# Substitutions in a minibinder against a PadR family regulator

The target is a bacterial DNA-binding transcriptional regulator of the PadR family, or possibly one domain of it: MSMQEPTFLVLTTLAGPPLHGYGIMQAVAELSDGTVTIRPGTLYAALDRLTGEGVVEVAREEHTSGGRLRRYYQLTPHGSQMLHTEAQHRRRLAGIAVRRLSALGGPSATAPVPHPA

The starting design is a 75-residue minibinder: SEKRRQFLAEARARFRKYGVSAREGRAVERATATWSDPIAGALLDHVEAEENKPGGIQNPRDFLRAVAQFRRMLQ

In silico complex, binder last:
């Protein structure tokens, strides 16, 4: 089953130092150049689900000045493997697309070459 | 609730710091009253991120702008 793009981006943001929920939202927007934004409610529902599936976990908590707990998330080993597998699959498919586009004869000063002709 | 009290303590400290009027502070409190605890916490995290940028938050208008930015993210 293919992983949905917002989930892929969330897991990708966690392939690094742990992040709290707001930090994940920022990182998803940055990684996608603003083309994917995750609403806060959708993000926290996804984090709850991914935690229950053993894909992510709470790495640590810290108290803010008002005593509020801020949770930082990280990938589990299972989550890291899932992300790695999905990333490699996407890399392979992207390579296929590039190769097939190149086989159309590339840019031509006159007309495109029919494929395959 | 305990998490609501913690949110309000952080928010009110900022109302004092930036000079947010009583009327405007109450409006922020009302707007956030129905939010889940993670969402209310994320507002404060957003404000903190804005405070750490060059120029930061320097006055009540900057603070209220940051609140408005976060509210748009909810939509």
């Amino acid at each position: 089953m293919s992983m949905q793009e917002p989930t892929f981006l969330v897991l990708t943001t966690l392939a690094g130092p742990p992040l709290h929920g707001y930090g994940i939202m920022q990182a998803v927007a940055e990684l996608s150049d603003g083309t994917v934004t995750i609403r806060p409610g959708t993000l926290y529902a996804a984090l709850d689900r991914l935690t229950g599936e053993g894909v992510v976990e709470v790495a640590r908590e810290e108290h803010t000045s008002g005593g509020r707990l801020r949770r930082y998330y990280q990938l589990t080993p299972h989550g890291s493997q899932m992300l790695h597998t999905e990333a490699q699959h996407r890399r392979r498919l992207a390579g296929i697309a590039v190769r097939r586009l190149s086989a159309l004869g590339g840019p031509s000063a006159t007309a495109p070459v029919p494929h395959p002709a | 609730s305990e998490k609501r009290r913690q949110f309000l303590a952080e928010a009110r400290a900022r109302f004092r710091k930036y000079g947010v009027s009583a009327r405007e502070g109450r409006a922020v409190e009302r707007a956030t009253a129905t939010w889940s605890d993670p969402i209310a916490g994320a507002l404060l995290d957003h404000v903190e991120a804005e405070e750490n940028k060059p120029g930061g938050i320097q006055n009540p208008r900057d603070f209220l702008r940051a609140v408005a930015q976060f509210r748009r993210m909810l939509q």

The target's site combines a helical surface, including Tyr22, Met25, Pro40 and Tyr44, with a strand-and-loop stretch running from Thr64 to Arg71. The binder meets it with helices 1, 3 and 4 and its final residue. All structures and outcomes here come from computation, so statements about binding are predictions that no experiment has checked.

Each candidate is compared with the reference, the best design so far, which is initially the starting design. Headings name binder residues.

## What does isoleucine in place of Glu10 do?

The candidate ranks lower. In binder helix 1, Glu10 hydrogen-bonds to target Thr64, forms a salt bridge with Arg68 and rests against Gly66. Isoleucine keeps only the Gly66 contact. A hydrocarbon side chain cannot make the polar links, which probably explains the drop.

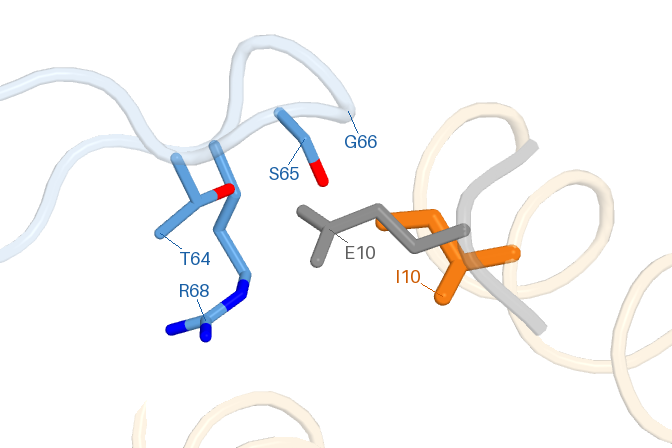
Isoleucine in place of Glu10 near target Thr64, Gly66 and Arg68, with the old side chain gray, the new one orange and target residues blue. These views use one predicted model apiece and draw its polar contacts as dashes; the description keeps to bonds found in a majority of the models.

## How does methionine in place of Leu44 fare?

It ranks about level, so leucine stays. From binder helix 3, Leu44 lies against target Arg68, whereas methionine only grazes it. Close packing here seems to matter little.

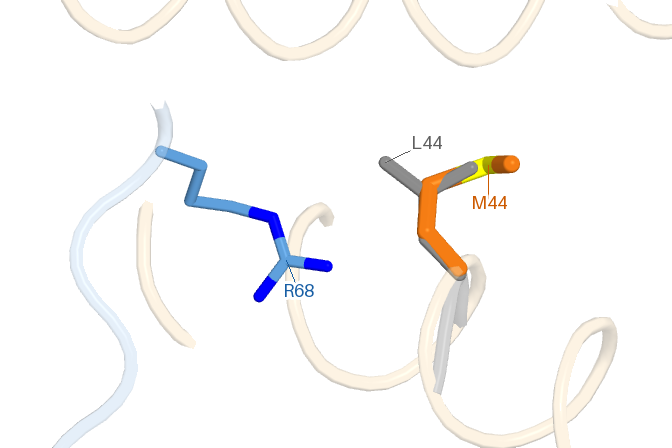
Methionine in place of Leu44, beside target Arg68.

## What about valine in place of Ala42?

The prediction hardly moves, and alanine stays. Ala42, in binder helix 3, scarcely reaches target Tyr22, Met25 and Tyr44. Valine settles against the tyrosines, but the added contact is apparently too modest to count.

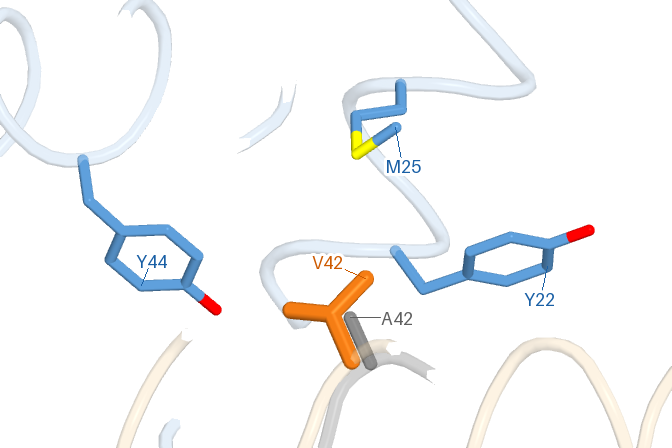
Valine in place of Ala42, with target Tyr22, Met25 and Tyr44.

## What follows from glutamine in place of Glu10, glutamine in place of Leu44 and arginine in place of Asp45?

This candidate ranks far lower, with no reliable placement on the target. Binder Asp45, in helix 3, normally pairs with target Arg68 and Arg70 while touching His20 and Tyr22. Arginine would bring positive charge to those arginines just as position 10 loses its negative charge. Repulsion is plausible, though no substitution can be singled out.

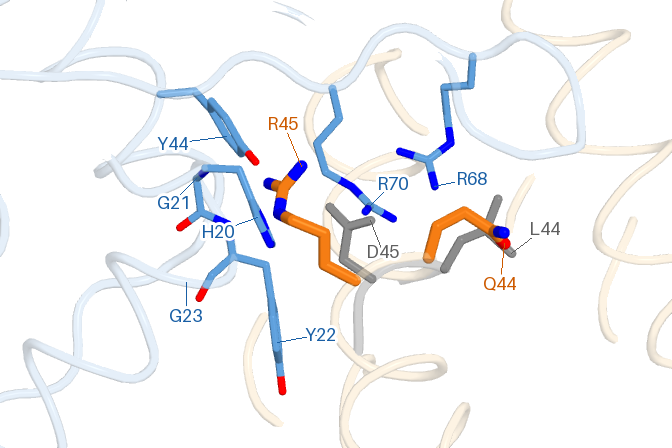
Arginine in place of Asp45 and glutamine in place of Leu44, overlaid on the earlier pose near target Tyr22, Arg68 and Arg70.

## How does glutamate in place of Leu44 compare?

The modelled interaction gets weaker. The new glutamate forms a salt bridge with target Arg68, but binder Glu10 loses both its own bridge to that arginine and its hydrogen bond to Thr64. The acids may be competing for one partner, so an attractive new pair can cost more than it brings.

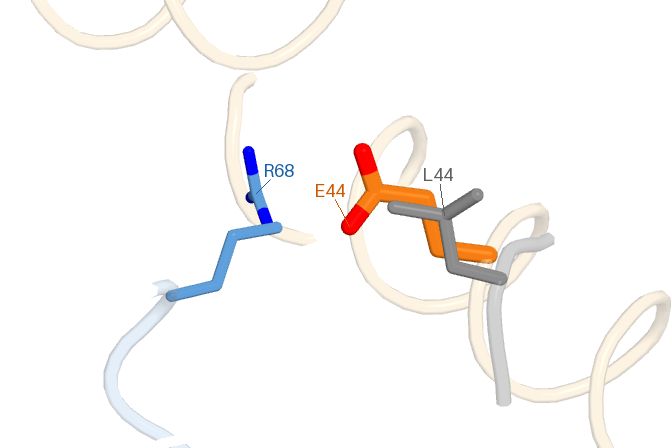
Glutamate in place of Leu44, beside target Arg68.

## What happens with proline in place of Glu10, arginine in place of Leu44 and glutamate in place of Gln75?

The candidate comes out far behind in the prediction, and its binding position is uncertain. Proline removes Glu10's polar group and may distort helix 1, while arginine puts a positive charge beside target Arg68. Gln75, the binder's last residue, had bonded to target Arg39 through its backbone. The individual effects cannot be separated.

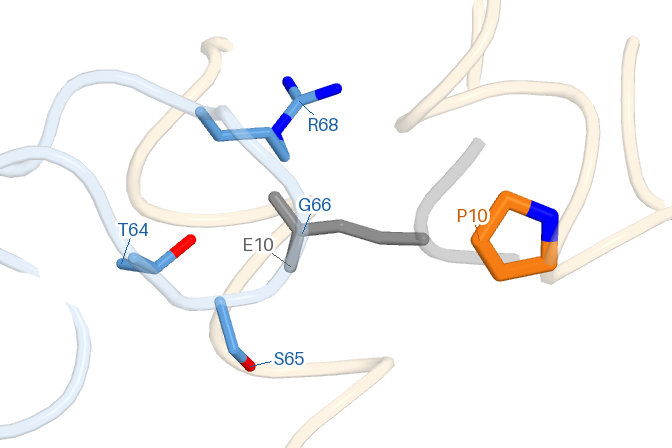
Proline in place of Glu10, near target Thr64, Gly66 and Arg68.

## Where do tyrosine in place of Glu10, glutamate in place of Gly41 and phenylalanine in place of Ala42 lead?

They leave the ranking about the same and are not kept. Binder Tyr10 has no lasting target contact, and Glu41, in helix 3, merely brushes target Tyr44 and Arg68. Phenylalanine, however, spreads across target Gly21, Tyr22, Met25, Pro40, Leu43 and Tyr44.

Elsewhere, binder Pro38 gains packing and Glu48 pairs with target Arg68, while binder Phe70 and Gln75 lose their holds on target Pro40 and Arg39. Gains and losses may cancel.

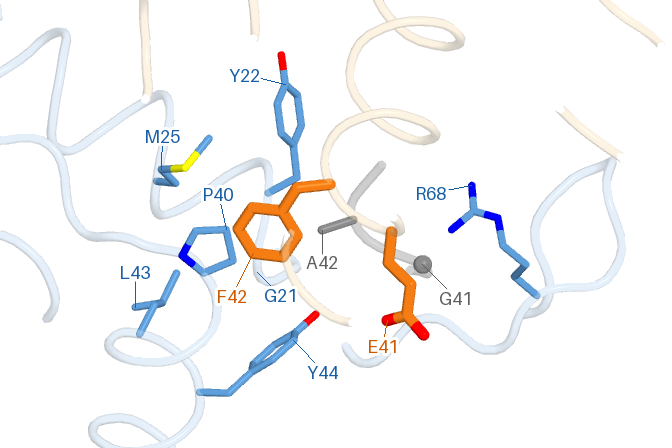
Phenylalanine in place of Ala42 and glutamate in place of Gly41, with target Tyr22, Met25, Pro40, Tyr44 and Arg68.

## What comes of methionine in place of Gln6, lysine in place of Leu44 and phenylalanine in place of Asp45?

The ranking falls steeply, and no dependable complex emerges. Binder Gln6, in helix 1, had lain along target Gly66 to Arg68, hydrogen-bonding to the Gly67 backbone. Methionine is a poor stand-in for its amide, phenylalanine cannot replace Asp45's salt bridges, and lysine may repel target Arg68. Any of these could contribute.

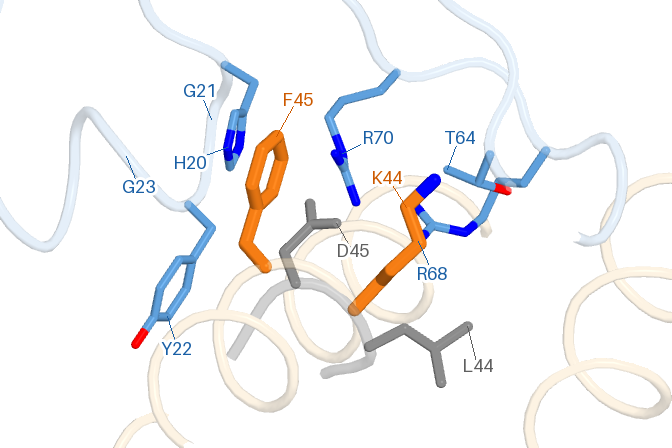
Phenylalanine in place of Asp45 and lysine in place of Leu44, overlaid on the earlier pose near target Tyr22, Arg68 and Arg70.

## Does serine in place of Gln75 matter?

The candidate ranks alongside the reference, which is retained. The backbone hydrogen bond to target Arg39 survives, as expected for a link that does not use the binder's side chain.

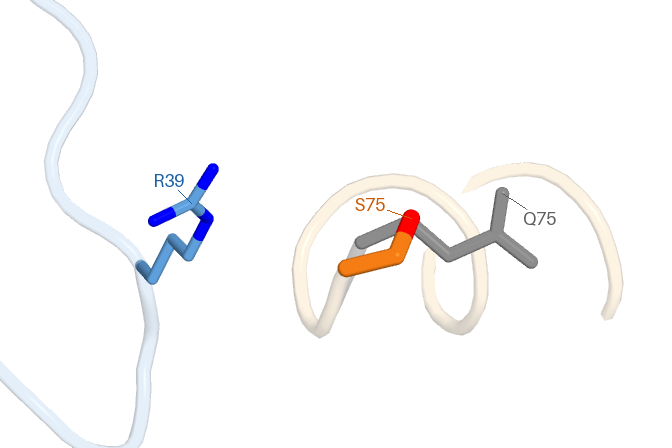
Serine in place of Gln75, beside target Arg39.

## What does valine in place of Phe70 change?

The candidate ranks far lower and has no trustworthy docked structure. Phe70, in binder helix 4, lies against target Pro40, and aromatic rings pack well on proline. The shorter valine may lose that contact or undermine the binder's own packing. Here a single substitution accounts for a large loss.

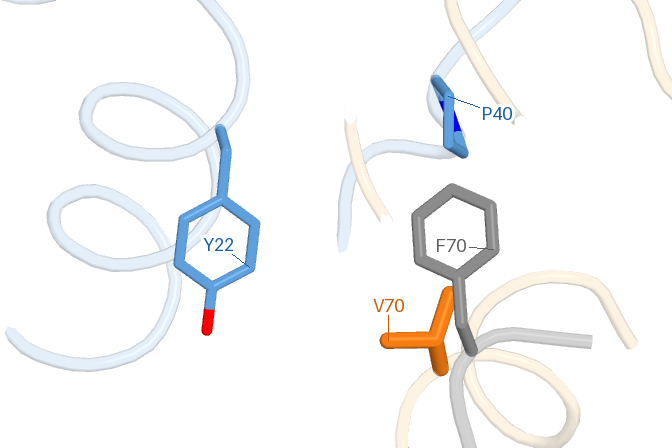
Valine in place of Phe70, with target Tyr22 and Pro40.

## How do methionine in place of Leu44, isoleucine in place of Asp45 and asparagine in place of His46 fare?

They come out far behind, with the binder's placement unresolved. Methionine alone made little difference, so suspicion falls on the others. Isoleucine removes Asp45's charge, while asparagine removes the ring with which binder His46, also in helix 3, touches and hydrogen-bonds to target Tyr22.

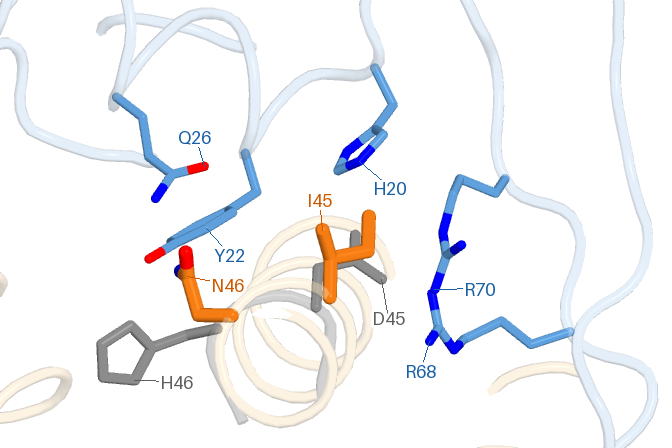
Isoleucine in place of Asp45 and asparagine in place of His46, overlaid on the earlier pose near target Tyr22, Arg68 and Arg70.

## What about serine in place of Ile39, glutamine in place of Leu44 and arginine in place of Ala49?

Together they rank much lower, yielding no convincing arrangement. All sit in binder helix 3, where Ile39 had covered target Pro40 and Tyr44, Leu44 had met Arg68, and Ala49 had touched Tyr22. Polar replacements probably suit this nonpolar packing poorly, and arginine may also be too large.

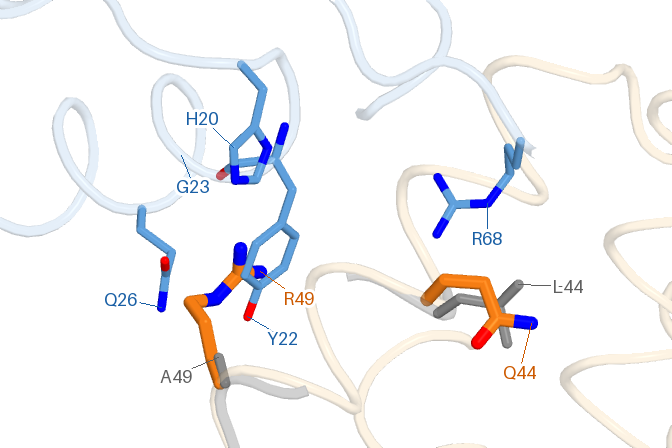
Arginine in place of Ala49 and glutamine in place of Leu44, overlaid on the earlier pose near target Tyr22 and Arg68.

## What results from tyrosine in place of Phe15, aspartate in place of Pro38 and glutamate in place of Arg71?

This candidate ranks higher and becomes the reference, carrying all three substitutions forward. The contacts do not explain why. Binder positions 15 and 71, in helices 1 and 4, make no lasting target contact before or after, and Asp38, in helix 3, lies against target Tyr44 as proline did. A more negative binder may suit this arginine-rich site, but that is an inference.

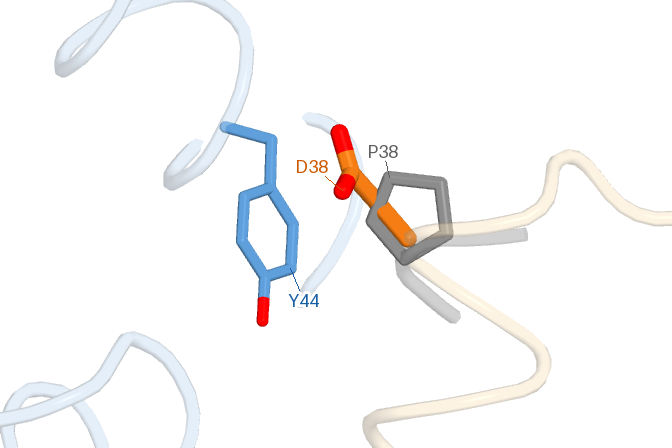
Aspartate in place of Pro38, beside target Tyr44.

## How do aspartate in place of Glu48, leucine in place of Ala49 and aspartate in place of Gln75 compare?

The modelled interaction gets much weaker, although the contacts look intact. Binder position 48, in helix 3, still pairs with target Arg70, and position 75 still bonds to Arg39. Leucine keeps target Tyr22 and adds Gln26, and binder Phe70 also reaches Tyr22. These contacts leave the loss unexplained, a reminder that touching more need not help.

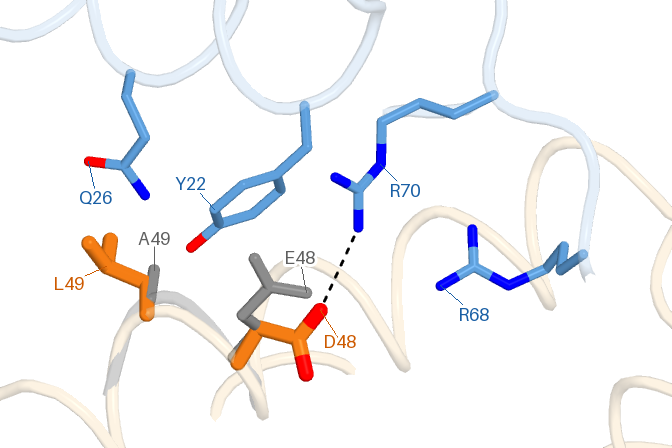
Leucine in place of Ala49 and aspartate in place of Glu48, with target Tyr22, Gln26, Arg68 and Arg70.

## What does methionine in place of Ala42 do?

It comes out ahead in the prediction and joins the reference. Where alanine hardly reached the target, methionine nestles against Gly21, Tyr22, Met25, Pro40 and Tyr44. Its long, flexible, nonpolar chain seems to fill space that valine could not. Phenylalanine reached this patch too, but its accompanying substitutions prevent a direct comparison.

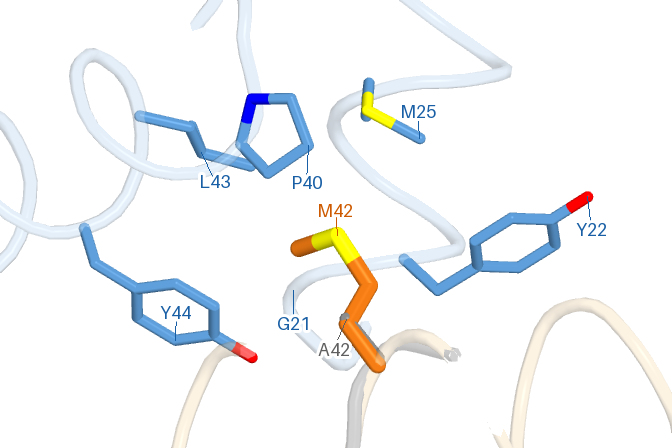
Methionine in place of Ala42, among target Gly21, Tyr22, Met25, Pro40, Leu43 and Tyr44.

## What happens with tryptophan in place of Leu44, glutamate in place of Asp45 and arginine in place of Gln75?

The candidate ranks lower. The substituted residues keep their contacts, including position 45's salt bridges, and binder Glu48 gains a bridge to target Arg68. However, binder Gln6 loses its hold on target Gly67 and Arg68, and Glu10 its hydrogen bond to Thr64. Extra bulk near Arg68 may displace helix 1.

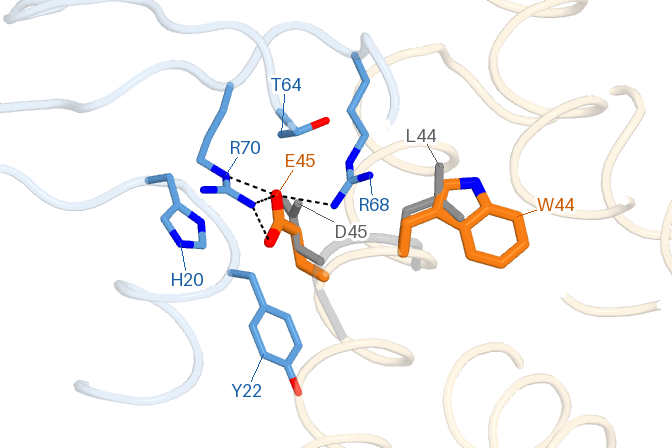
Glutamate in place of Asp45 and tryptophan in place of Leu44, with target Tyr22, Thr64, Arg68 and Arg70.

## Does glutamate in place of Gln75 matter?

The prediction is essentially unchanged, and glutamine stays. As with serine, the backbone bond to target Arg39 persists, and the added charge brings no evident benefit.

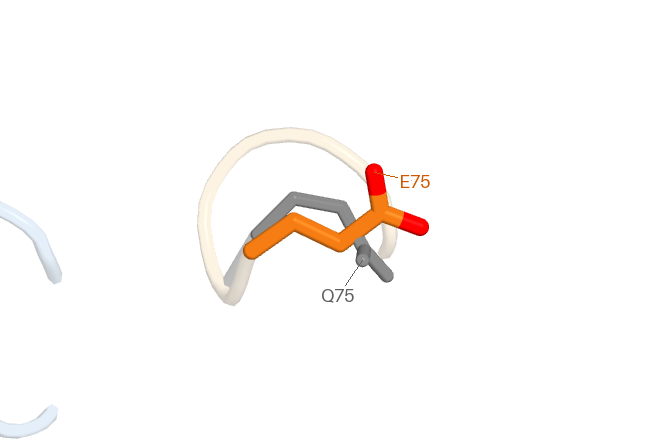
Glutamate in place of Gln75, with no target residue close enough to be drawn.

## Where do leucine in place of Gln6, threonine in place of Asp38 and valine in place of Ile39 lead?

This combination comes out behind. Leucine keeps contact with target Arg68 but cannot hydrogen-bond to Gly67. Threonine still touches target Tyr44 but gives up a salt bridge that Asp38 makes with target Arg71 in the current reference. Valine keeps target Pro40 but falls short of Tyr44, and binder Met73 also leaves Pro40. These losses may add up.

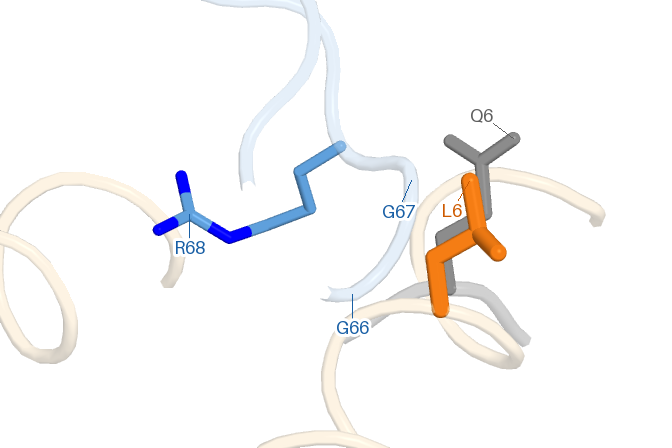
Leucine in place of Gln6, near target Gly66, Gly67 and Arg68.

## What follows from threonine in place of Glu10, tryptophan in place of His46 and tyrosine in place of Met73?

The candidate ranks far lower. Threonine loses Glu10's links to target Thr64 and Arg68, and tryptophan touches target Tyr22 without histidine's hydrogen bond. Tyrosine, in binder helix 4, extends from target Pro40 to Met25 and Thr37. Meanwhile binder Gln6 and Asp38 lose their polar links. The broader packing apparently cannot compensate.

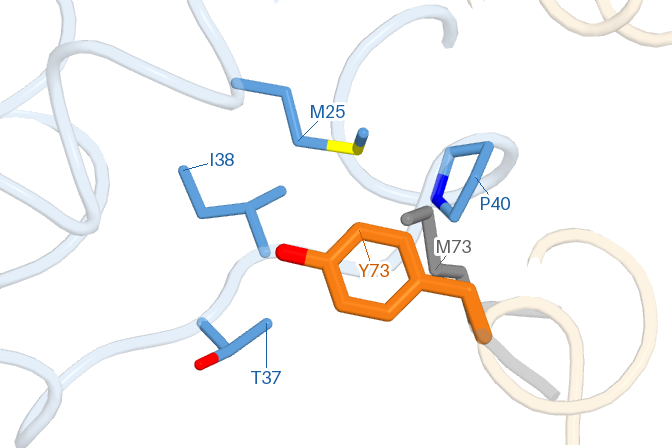
Tyrosine in place of Met73, with target Met25, Thr37, Ile38 and Pro40.

## The final design

The best design overall carries tyrosine in place of Phe15, aspartate in place of Pro38, methionine in place of Ala42 and glutamate in place of Arg71. It ranks far higher than the start, and its interface is predicted with confidence.

Its sequence is: SEKRRQFLAEARARYRKYGVSAREGRAVERATATWSDDIAGMLLDHVEAEENKPGGIQNPRDFLRAVAQFERMLQ

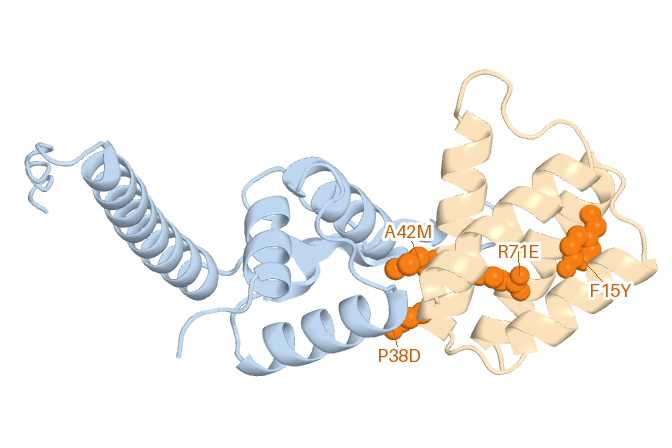
The final complex, with the target pale blue, the binder pale orange and side chains that differ from the start as orange spheres.

## What the predictions favor

On the target's helical surface, the predictions favor nonpolar packing. The clearest evidence is for methionine at binder position 42, amid target Tyr22, Met25, Pro40 and Tyr44, and for phenylalanine at 70, against target Pro40. Binder Ile39, Met73 and Leu74 also cover that proline, while His46 and the small Ala49 meet target Tyr22.

Along the target's strands, they favor well-placed polar groups. Binder Glu10 links to target Thr64 and Arg68, and Gln6 to the Gly67 backbone. Binder Asp45, Glu48 and Asp38 pair with target Arg68, Arg70 and Arg71, although these acids and Gln6 are only ever replaced in combinations. Binder position 44 suits leucine or methionine, and position 75, which bonds through its backbone, tolerates serine or glutamate.

The predictions argue against trading Glu10 for a nonpolar residue, shrinking Phe70 or adding a competing acid at 44. Less directly, they discourage removing Asp45's charge, putting positive charge beside target Arg68 and Arg70, and adding bulk at the expense of existing hydrogen bonds.